# Edits to a minibinder against alpha-ribazole phosphatase

The target was alpha-ribazole phosphatase from Sphingomonadales.

Target sequence: MALILLRHGKPQIEAGVCYGQSDVPAKAFDQKDLHALVAALPSRFARIDSSPLIRCTAVAEQLSAHFDLPVHADPRLMEIDFGNWEMQAWDDIPRHEIDEWAEDIEGARPHGGESVAQMAERVRTYLLDSARIEGHILAITHLGVVRCVAAALGRPNPFELELGFGQFLTVEPRGGV

Starting binder sequence: MKYDLSLLSSEQMERLIRRVAEHVPLSPEEREILARFEELVQGGRMEEIFRLRDPASRRLLKKMSRYQIVFAFLEVEPR

Predicted starting complex, target first:
């Protein structure tokens, strides 16, 4: 069995703006891009899971129609909650808050949202639950979540992992034992 | 989380150095050390950075590793 982590399409927001859990839409997949994605994916899934944020549910519904499976929204698949930083340009975020976060990257939440540790924990529990499912799971989610899955599976430097918009990474939820 | 700057490519390290220079407040001493790190990377001697034992270089490396994660989450690019 495999967990296929699909990153949503390009968000419709200015470059350099923090958005986290703000419900920013993504550019829709046209039929050419959708057909290419489907051709690269497994032919069958046991389940389709999605972040409830619109940039994920929009493409999840397109895939739901193709695979004839319902979408199960799971809030554990949401991007990090950046609290009051959301919808601000990175240059406008107070520098002392950025520095506070850097000094305790896993535990600090100067933005008032989620710490990295809080996000990593909810992603870890999702990964554990997914490991109990027979068959492939398609999960439409965000780059931060994909990186947290990589971290939970013991990969070094998980936040250097790159995954483009509309691209997917395949993992085994039990890791490489 | 498992995090290790020594596993970066020289291109990734050079990008991190530029991001730090552009976005992180640094003392004059820290700026001088960062410039030396960049020289070592550009000269193909990146591994020597991780063998430095002086406390100021070690503190800057720790600071850089924390900001690397900040930059990754915020998708900050060097100017």
């Amino acid at each position: 069995m495999a967990l296929i982590l699909l990153r949503h399409g390009k968000p419709q927001i200015e470059a350099g703006v923090c958005y986290g859990q703000s419900d920013v839409p993504a550019k829709a997949f046209d039929q050419k891009d959708l057909h290419a994605l489907v051709a690269a994916l497994p032919s069958r899934f046991a389940r389709i899971d999605s972040s409830p944020l619109i940039r994920c549910t929009a493409v999840a519904e397109q895939l739901s129609a193709h695979f004839d499976l319902p979408v199960h929204a799971d809030p554990r698949l949401m991007e990090i909650d950046f609290g009051n930083w959301e919808m601000q340009a990175w240059d406008d975020i107070p520098r002392h808050e950025i520095d506070e976060w850097a000094e305790d990257i896993e535990g600090a939440r100067p933005h008032g949202g989620e710490s990295v540790a809080q996000m990593a924990e909810r992603v870890r529990t999702y990964l554990l639950d997914s490991a109990r499912i027979e068959g492939h799971i398609l999960a439409i989610t965000h780059l931060g979540v994909v990186r947290c899955v990589a971290a939970a599976l013991g990969r070094p430097n998980p936040f250097e992992l790159e995954l483009g918009f509309g691209q997917f990474l395949t993992v085994e939820p039990r890791g490489g034992v | 989380m498992k995090y290790d700057l020594s596993l970066l490519s020289s291109e990734q390290m050079e990008r991190l150095i530029r991001r730090v220079a552009e976005h992180v407040p640094l003392s004059p001493e820290e700026r001088e050390i960062l410039a030396r790190f960049e020289e070592l990377v550009q000269g193909g001697r990146m591994e020597e950075i991780f063998r430095l034992r002086d406390p100021a270089s070690r503190r800057l490396l720790k600071k850089m590793s924390r900001y690397q994660i900040v930059f990754a989450f915020l998708e900050v690019e060097p100017r």

All structures and binding effects described here, however plausible, were predicted rather than measured.

## Threonine in place of Arg66 and methionine in place of Tyr67

With these two binder edits, affinity was expected to fall below that of the starting design. In the binder's fourth helix, Arg66 had formed a salt bridge with target Glu103, and Tyr67 a hydrogen bond with target Asp99. Their replacements offered only packing, probably a poor exchange beside two carboxylates.

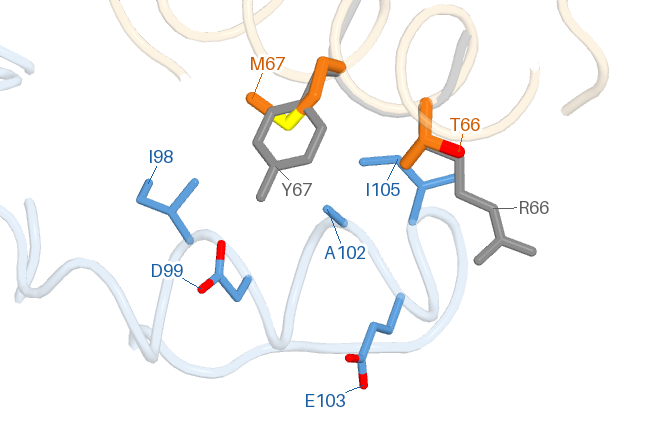
Threonine in place of Arg66 and methionine in place of Tyr67 (old side chains gray, new orange), with target Asp99 and Glu103 (blue). Dashes in these pictures mark polar contacts in a single prediction; the discussion ignores those that don't recur across predictions.

## Serine in place of Pro78

Per the model, this edit probably left affinity about the same. Neither loop residue made steady contact with the target, and the salt bridge from binder Arg79 to target Asp91 disappeared without evident cost.

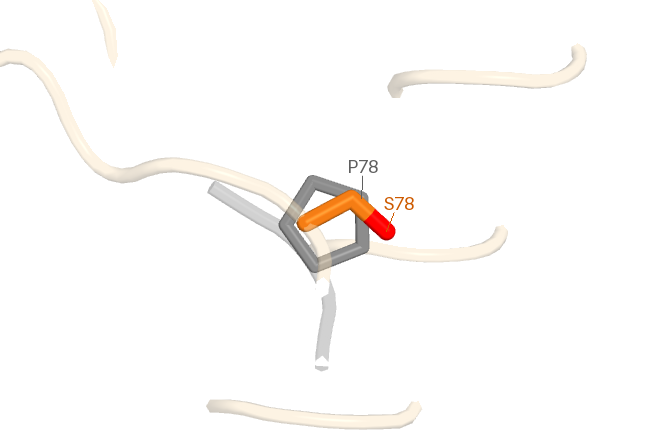
Serine in place of Pro78, with no target residue near enough to draw.

## Tryptophan in place of Arg66 and histidine in place of Arg79

This pair was predicted to give a looser binder than the running best, still the starting design. Trp66 retained packing against target Ala102 and Glu103, but both arginine salt bridges were lost, suggesting that bulk could not replace charge.

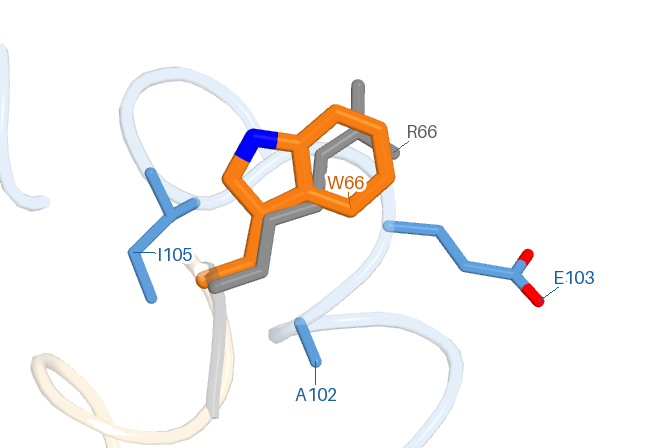
Tryptophan in place of Arg66, with target Ala102, Glu103 and Ile105.

## Arginine in place of Lys2, methionine in place of Leu7, leucine in place of Val70 and alanine in place of Leu74

This variant's computed affinity decreased sharply. Leu74 had rested against target Phe82, Trp90 and Trp101, whereas the smaller alanine reached only Trp90. That loss may have outweighed new backbone hydrogen bonds, although no edit was isolated.

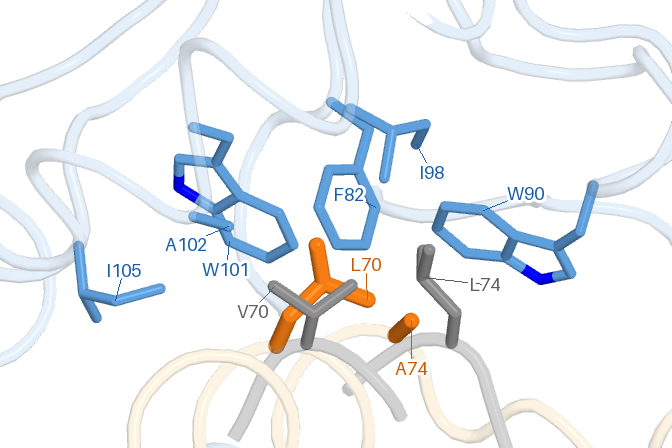
Alanine in place of Leu74 and leucine in place of Val70, with target Phe82, Trp90 and Trp101.

## Lysine in place of Leu8, tyrosine in place of His23 and Ala72, and leucine in place of Tyr67

In our computational screen, these edits were predicted to weaken binding greatly. Lys8 and Tyr72 made polar contacts with target Glu160, but binder Gln68 lost its hydrogen bond there. Also gone, and possibly costly, were the hydrogen bonds from Tyr67 to target Asp99 and from the Ala72 backbone to target Arg147.

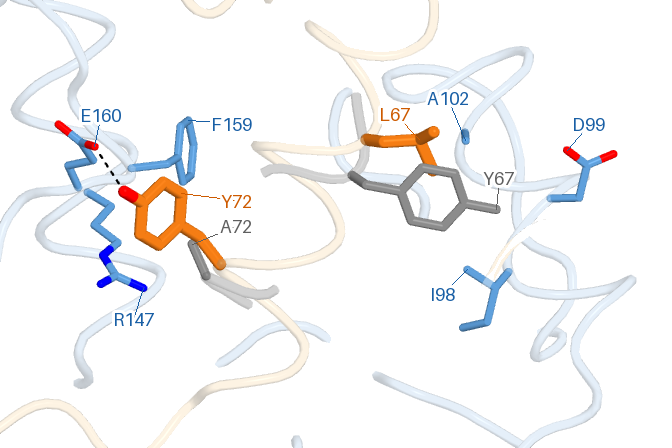
Tyrosine in place of Ala72 and leucine in place of Tyr67, with target Asp99, Arg147 and Glu160.

## Arginine in place of Tyr67 and Leu74, lysine in place of Gln68 and valine in place of Phe73

With these edits, affinity was expected to drop steeply. Phe73 had filled a hydrophobic pocket of target Ile80, Phe82, Trp101, Val116, Met119 and Phe159; valine reached only Trp101 and Phe159. Each new basic residue found an acidic partner, but the binder shifted and lost salt bridges elsewhere. The underfilled pocket was one plausible cause.

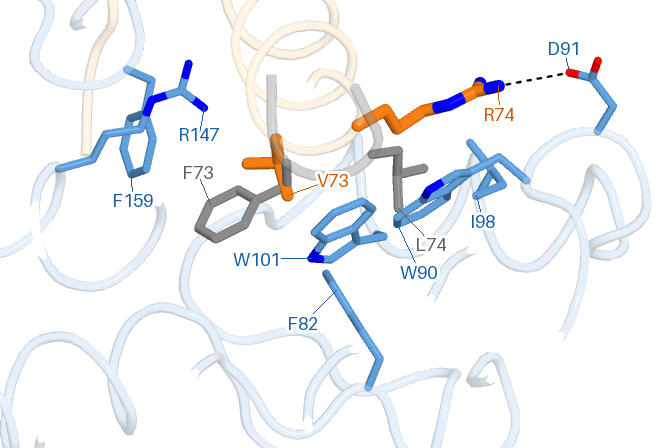
Valine in place of Phe73 and arginine in place of Leu74, with target Asp91, Trp101 and Phe159.

## Glutamine in place of Lys2 and Tyr3, lysine in place of Leu8 and tyrosine in place of Arg79

As modelled, these edits likely made the binder neither tighter nor looser. Gln3 settled against target Asn157 and Phe159, and Lys8 paired with target Glu160. Lost salt bridges to target Asp91 and Glu162 may have offset those gains.

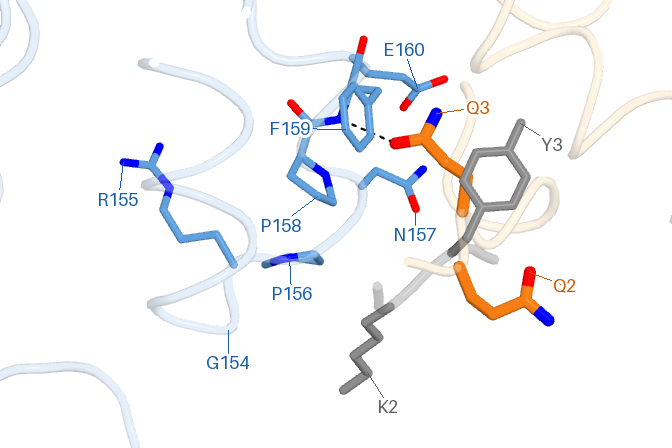
Glutamine in place of Lys2 and Tyr3, with target Asn157, Pro158 and Phe159.

## Arginine in place of Leu74

This variant's predicted affinity increased, and it became the running best. Arg74, in the fourth helix, gave up target Phe82 and Trp101 but stayed against Trp90 and took over the salt bridge to target Asp91 from binder Arg79. Its long chain and charged tip apparently suited this aromatic and acidic pairing. The binder's tail also gained contacts with target Lys10 and Phe165. The same edit had earlier been part of a much poorer variant, showing how companions could mask a useful change.

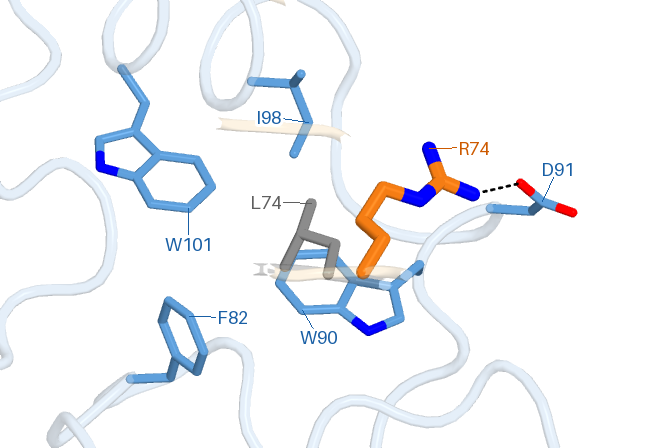
Arginine in place of Leu74, with target Trp90 and Asp91.

## Leucine in place of Phe73

Per the model, this edit probably lowered affinity relative to the Arg74 design. Like valine, leucine touched target Trp101 and Phe159 but missed the rest of the pocket, suggesting that hydrophobicity was insufficient without the ring's reach.

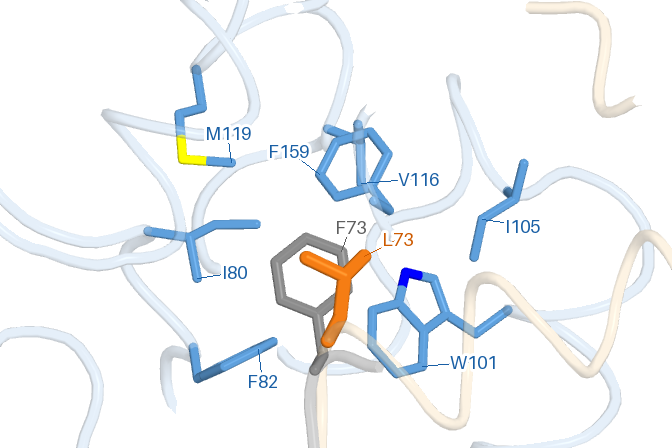
Leucine in place of Phe73, with target Ile80, Trp101, Met119 and Phe159.

## Phenylalanine in place of Arg74

This edit was predicted to make the binder looser than the running best. The ring lay against target Cys18, Trp85, Trp90 and Ile93 but could not pair with Asp91. The salt bridge seemed to matter more than broader packing.

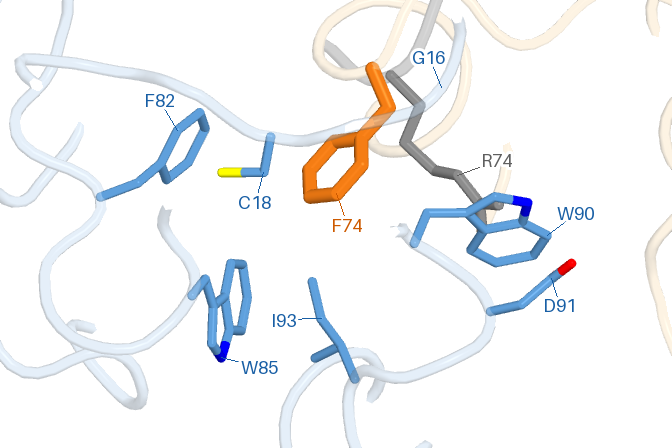
Phenylalanine in place of Arg74, with target Trp85, Trp90 and Asp91.

## Threonine in place of Tyr3 and tyrosine in place of His23

This variant's computed affinity increased, and both edits joined Arg74 in the running best. Thr3, in the N-terminal loop, lost tyrosine's hydrogen bond to target Glu160 and only grazed Asn157. Tyr23, in the first helix, kept a backbone hydrogen bond to target Arg95. Although binder Val76 gained packing against target Leu143, the contacts did not clearly explain the improvement.

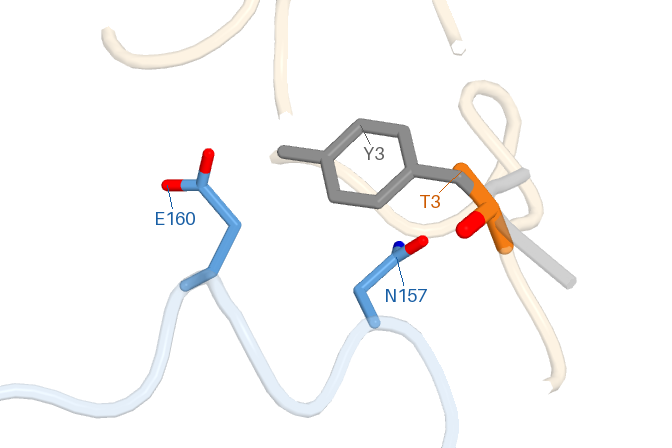
Threonine in place of Tyr3, with target Asn157 and Glu160.

## Tryptophan in place of Leu8 and tyrosine in place of Arg66

In our screen, this pair was predicted to weaken binding. Trp8 lay against target Glu160 as leucine had. Tyr66 touched target Ile105 but lost the salt bridge to Glu103 and a hydrogen bond to the Ala102 backbone, again suggesting a preference for arginine.

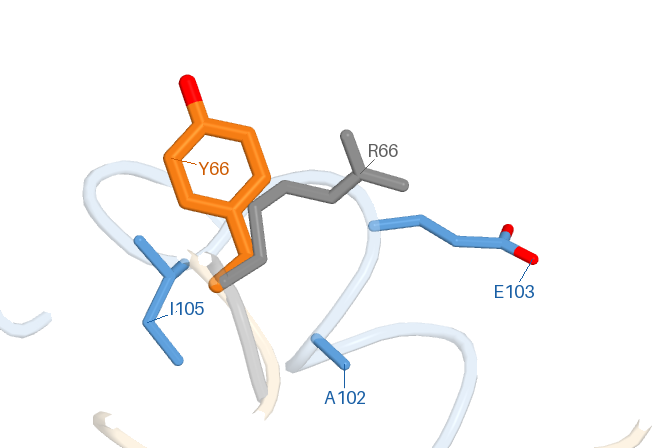
Tyrosine in place of Arg66, with target Ala102, Glu103 and Ile105.

## Lysine in place of Gln12, arginine in place of Glu32, tryptophan in place of Tyr67 and serine in place of Pro78

With these edits, affinity was expected to rise, and all four were carried forward. In the first helix, Lys12 turned a hydrogen bond with target Glu160 into a salt bridge. Trp67 traded the hydrogen bond to target Asp99 for hydrophobic contact with Ile98. Either could have helped, but neither was tested alone. Position 32 remained outside the interface, and Ser78 lost proline's packing against target Gly164 and Phe165.

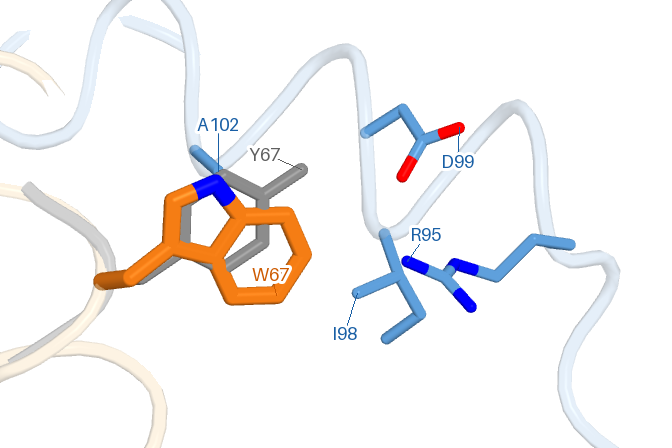
Tryptophan in place of Tyr67, with target Ile98, Asp99 and Ala102.

## Arginine in place of Leu40 and proline in place of Leu52

Per the model, these edits probably did not alter affinity, and they were not kept. Neither position, in the second helix and a loop respectively, engaged the target steadily before or after.

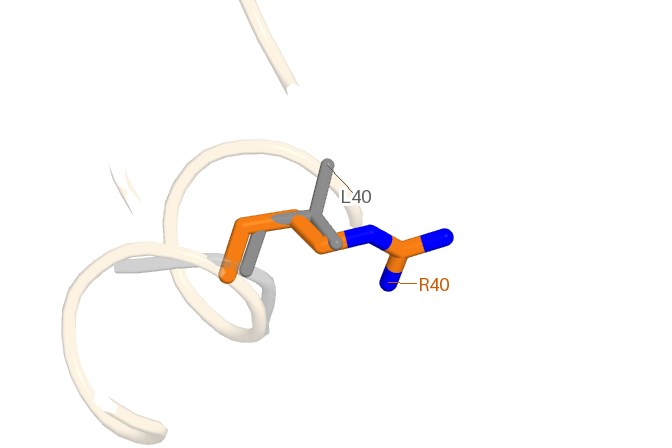
Arginine in place of Leu40, with no target residue nearby.

## Phenylalanine in place of Gln68, leucine in place of Arg74, glycine in place of Glu77 and proline in place of Ser78

As modelled, these edits made the binder far looser than the running best. It adopted a different pose, lacking the Gln68 hydrogen bond to target Glu160, the Arg74 salt bridge to target Asp91 and the Glu77 contact with target Tyr19. The earlier single edit at position 74 suggested that restoring leucine contributed.

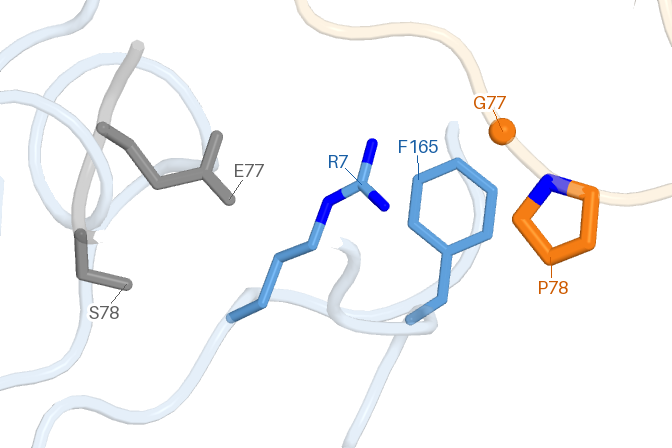
Glycine in place of Glu77 and proline in place of Ser78, with target Arg7 and Phe165 and the old binder overlaid on the new pose.

## Lysine in place of Gln42

This variant's predicted affinity was essentially maintained, and the edit was not retained. Neither side chain at this second-helix position made lasting contact with the target.

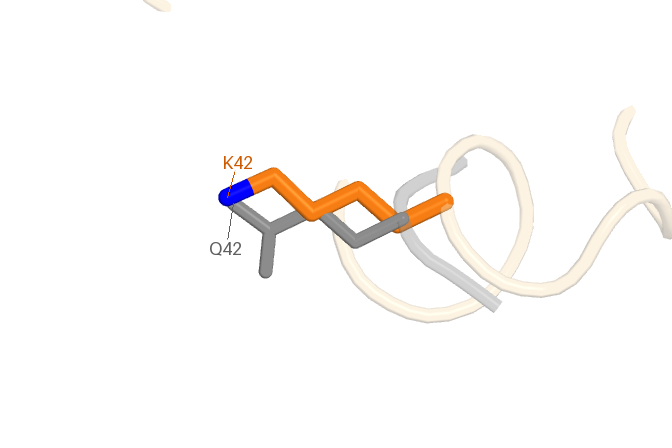
Lysine in place of Gln42, with no target residue close enough to show.

## Final design and the target's preferences

The best design, predicted to bind far better than the start through a confidently modelled interface, carried Thr3, Lys12, Tyr23, Arg32, Trp67, Arg74 and Ser78.

Final binder sequence: MKTDLSLLSSEKMERLIRRVAEYVPLSPEERRILARFEELVQGGRMEEIFRLRDPASRRLLKKMSRWQIVFAFREVESR

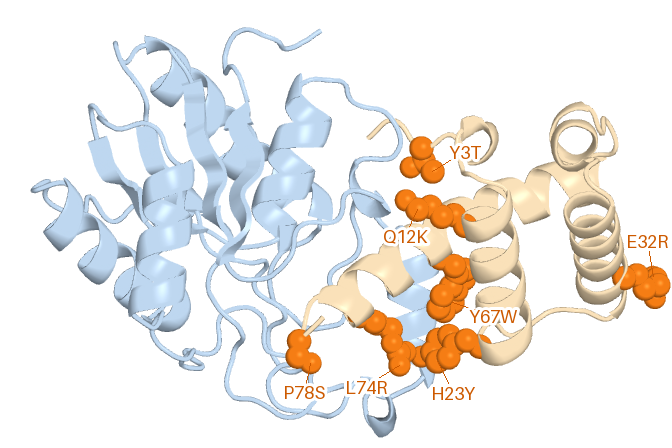
The final complex, with the target pale blue, the binder pale orange and side chains differing from the start as orange spheres.

The predictions favored an interface carried by the binder's fourth helix. Single edits supported an aromatic ring at position 73 for the target's hydrophobic pocket, and arginine at position 74 for target Trp90 and Asp91. Combined edits pointed less firmly to arginine at 66 beside target Glu103, a large aromatic at 67, a small residue at 72, and Gln68 and Lys12 as polar partners for target Glu160. The predictions argued against smaller aliphatic residues at 73 and uncharged residues at 66 or 74, while edits confined to positions outside the interface made little difference.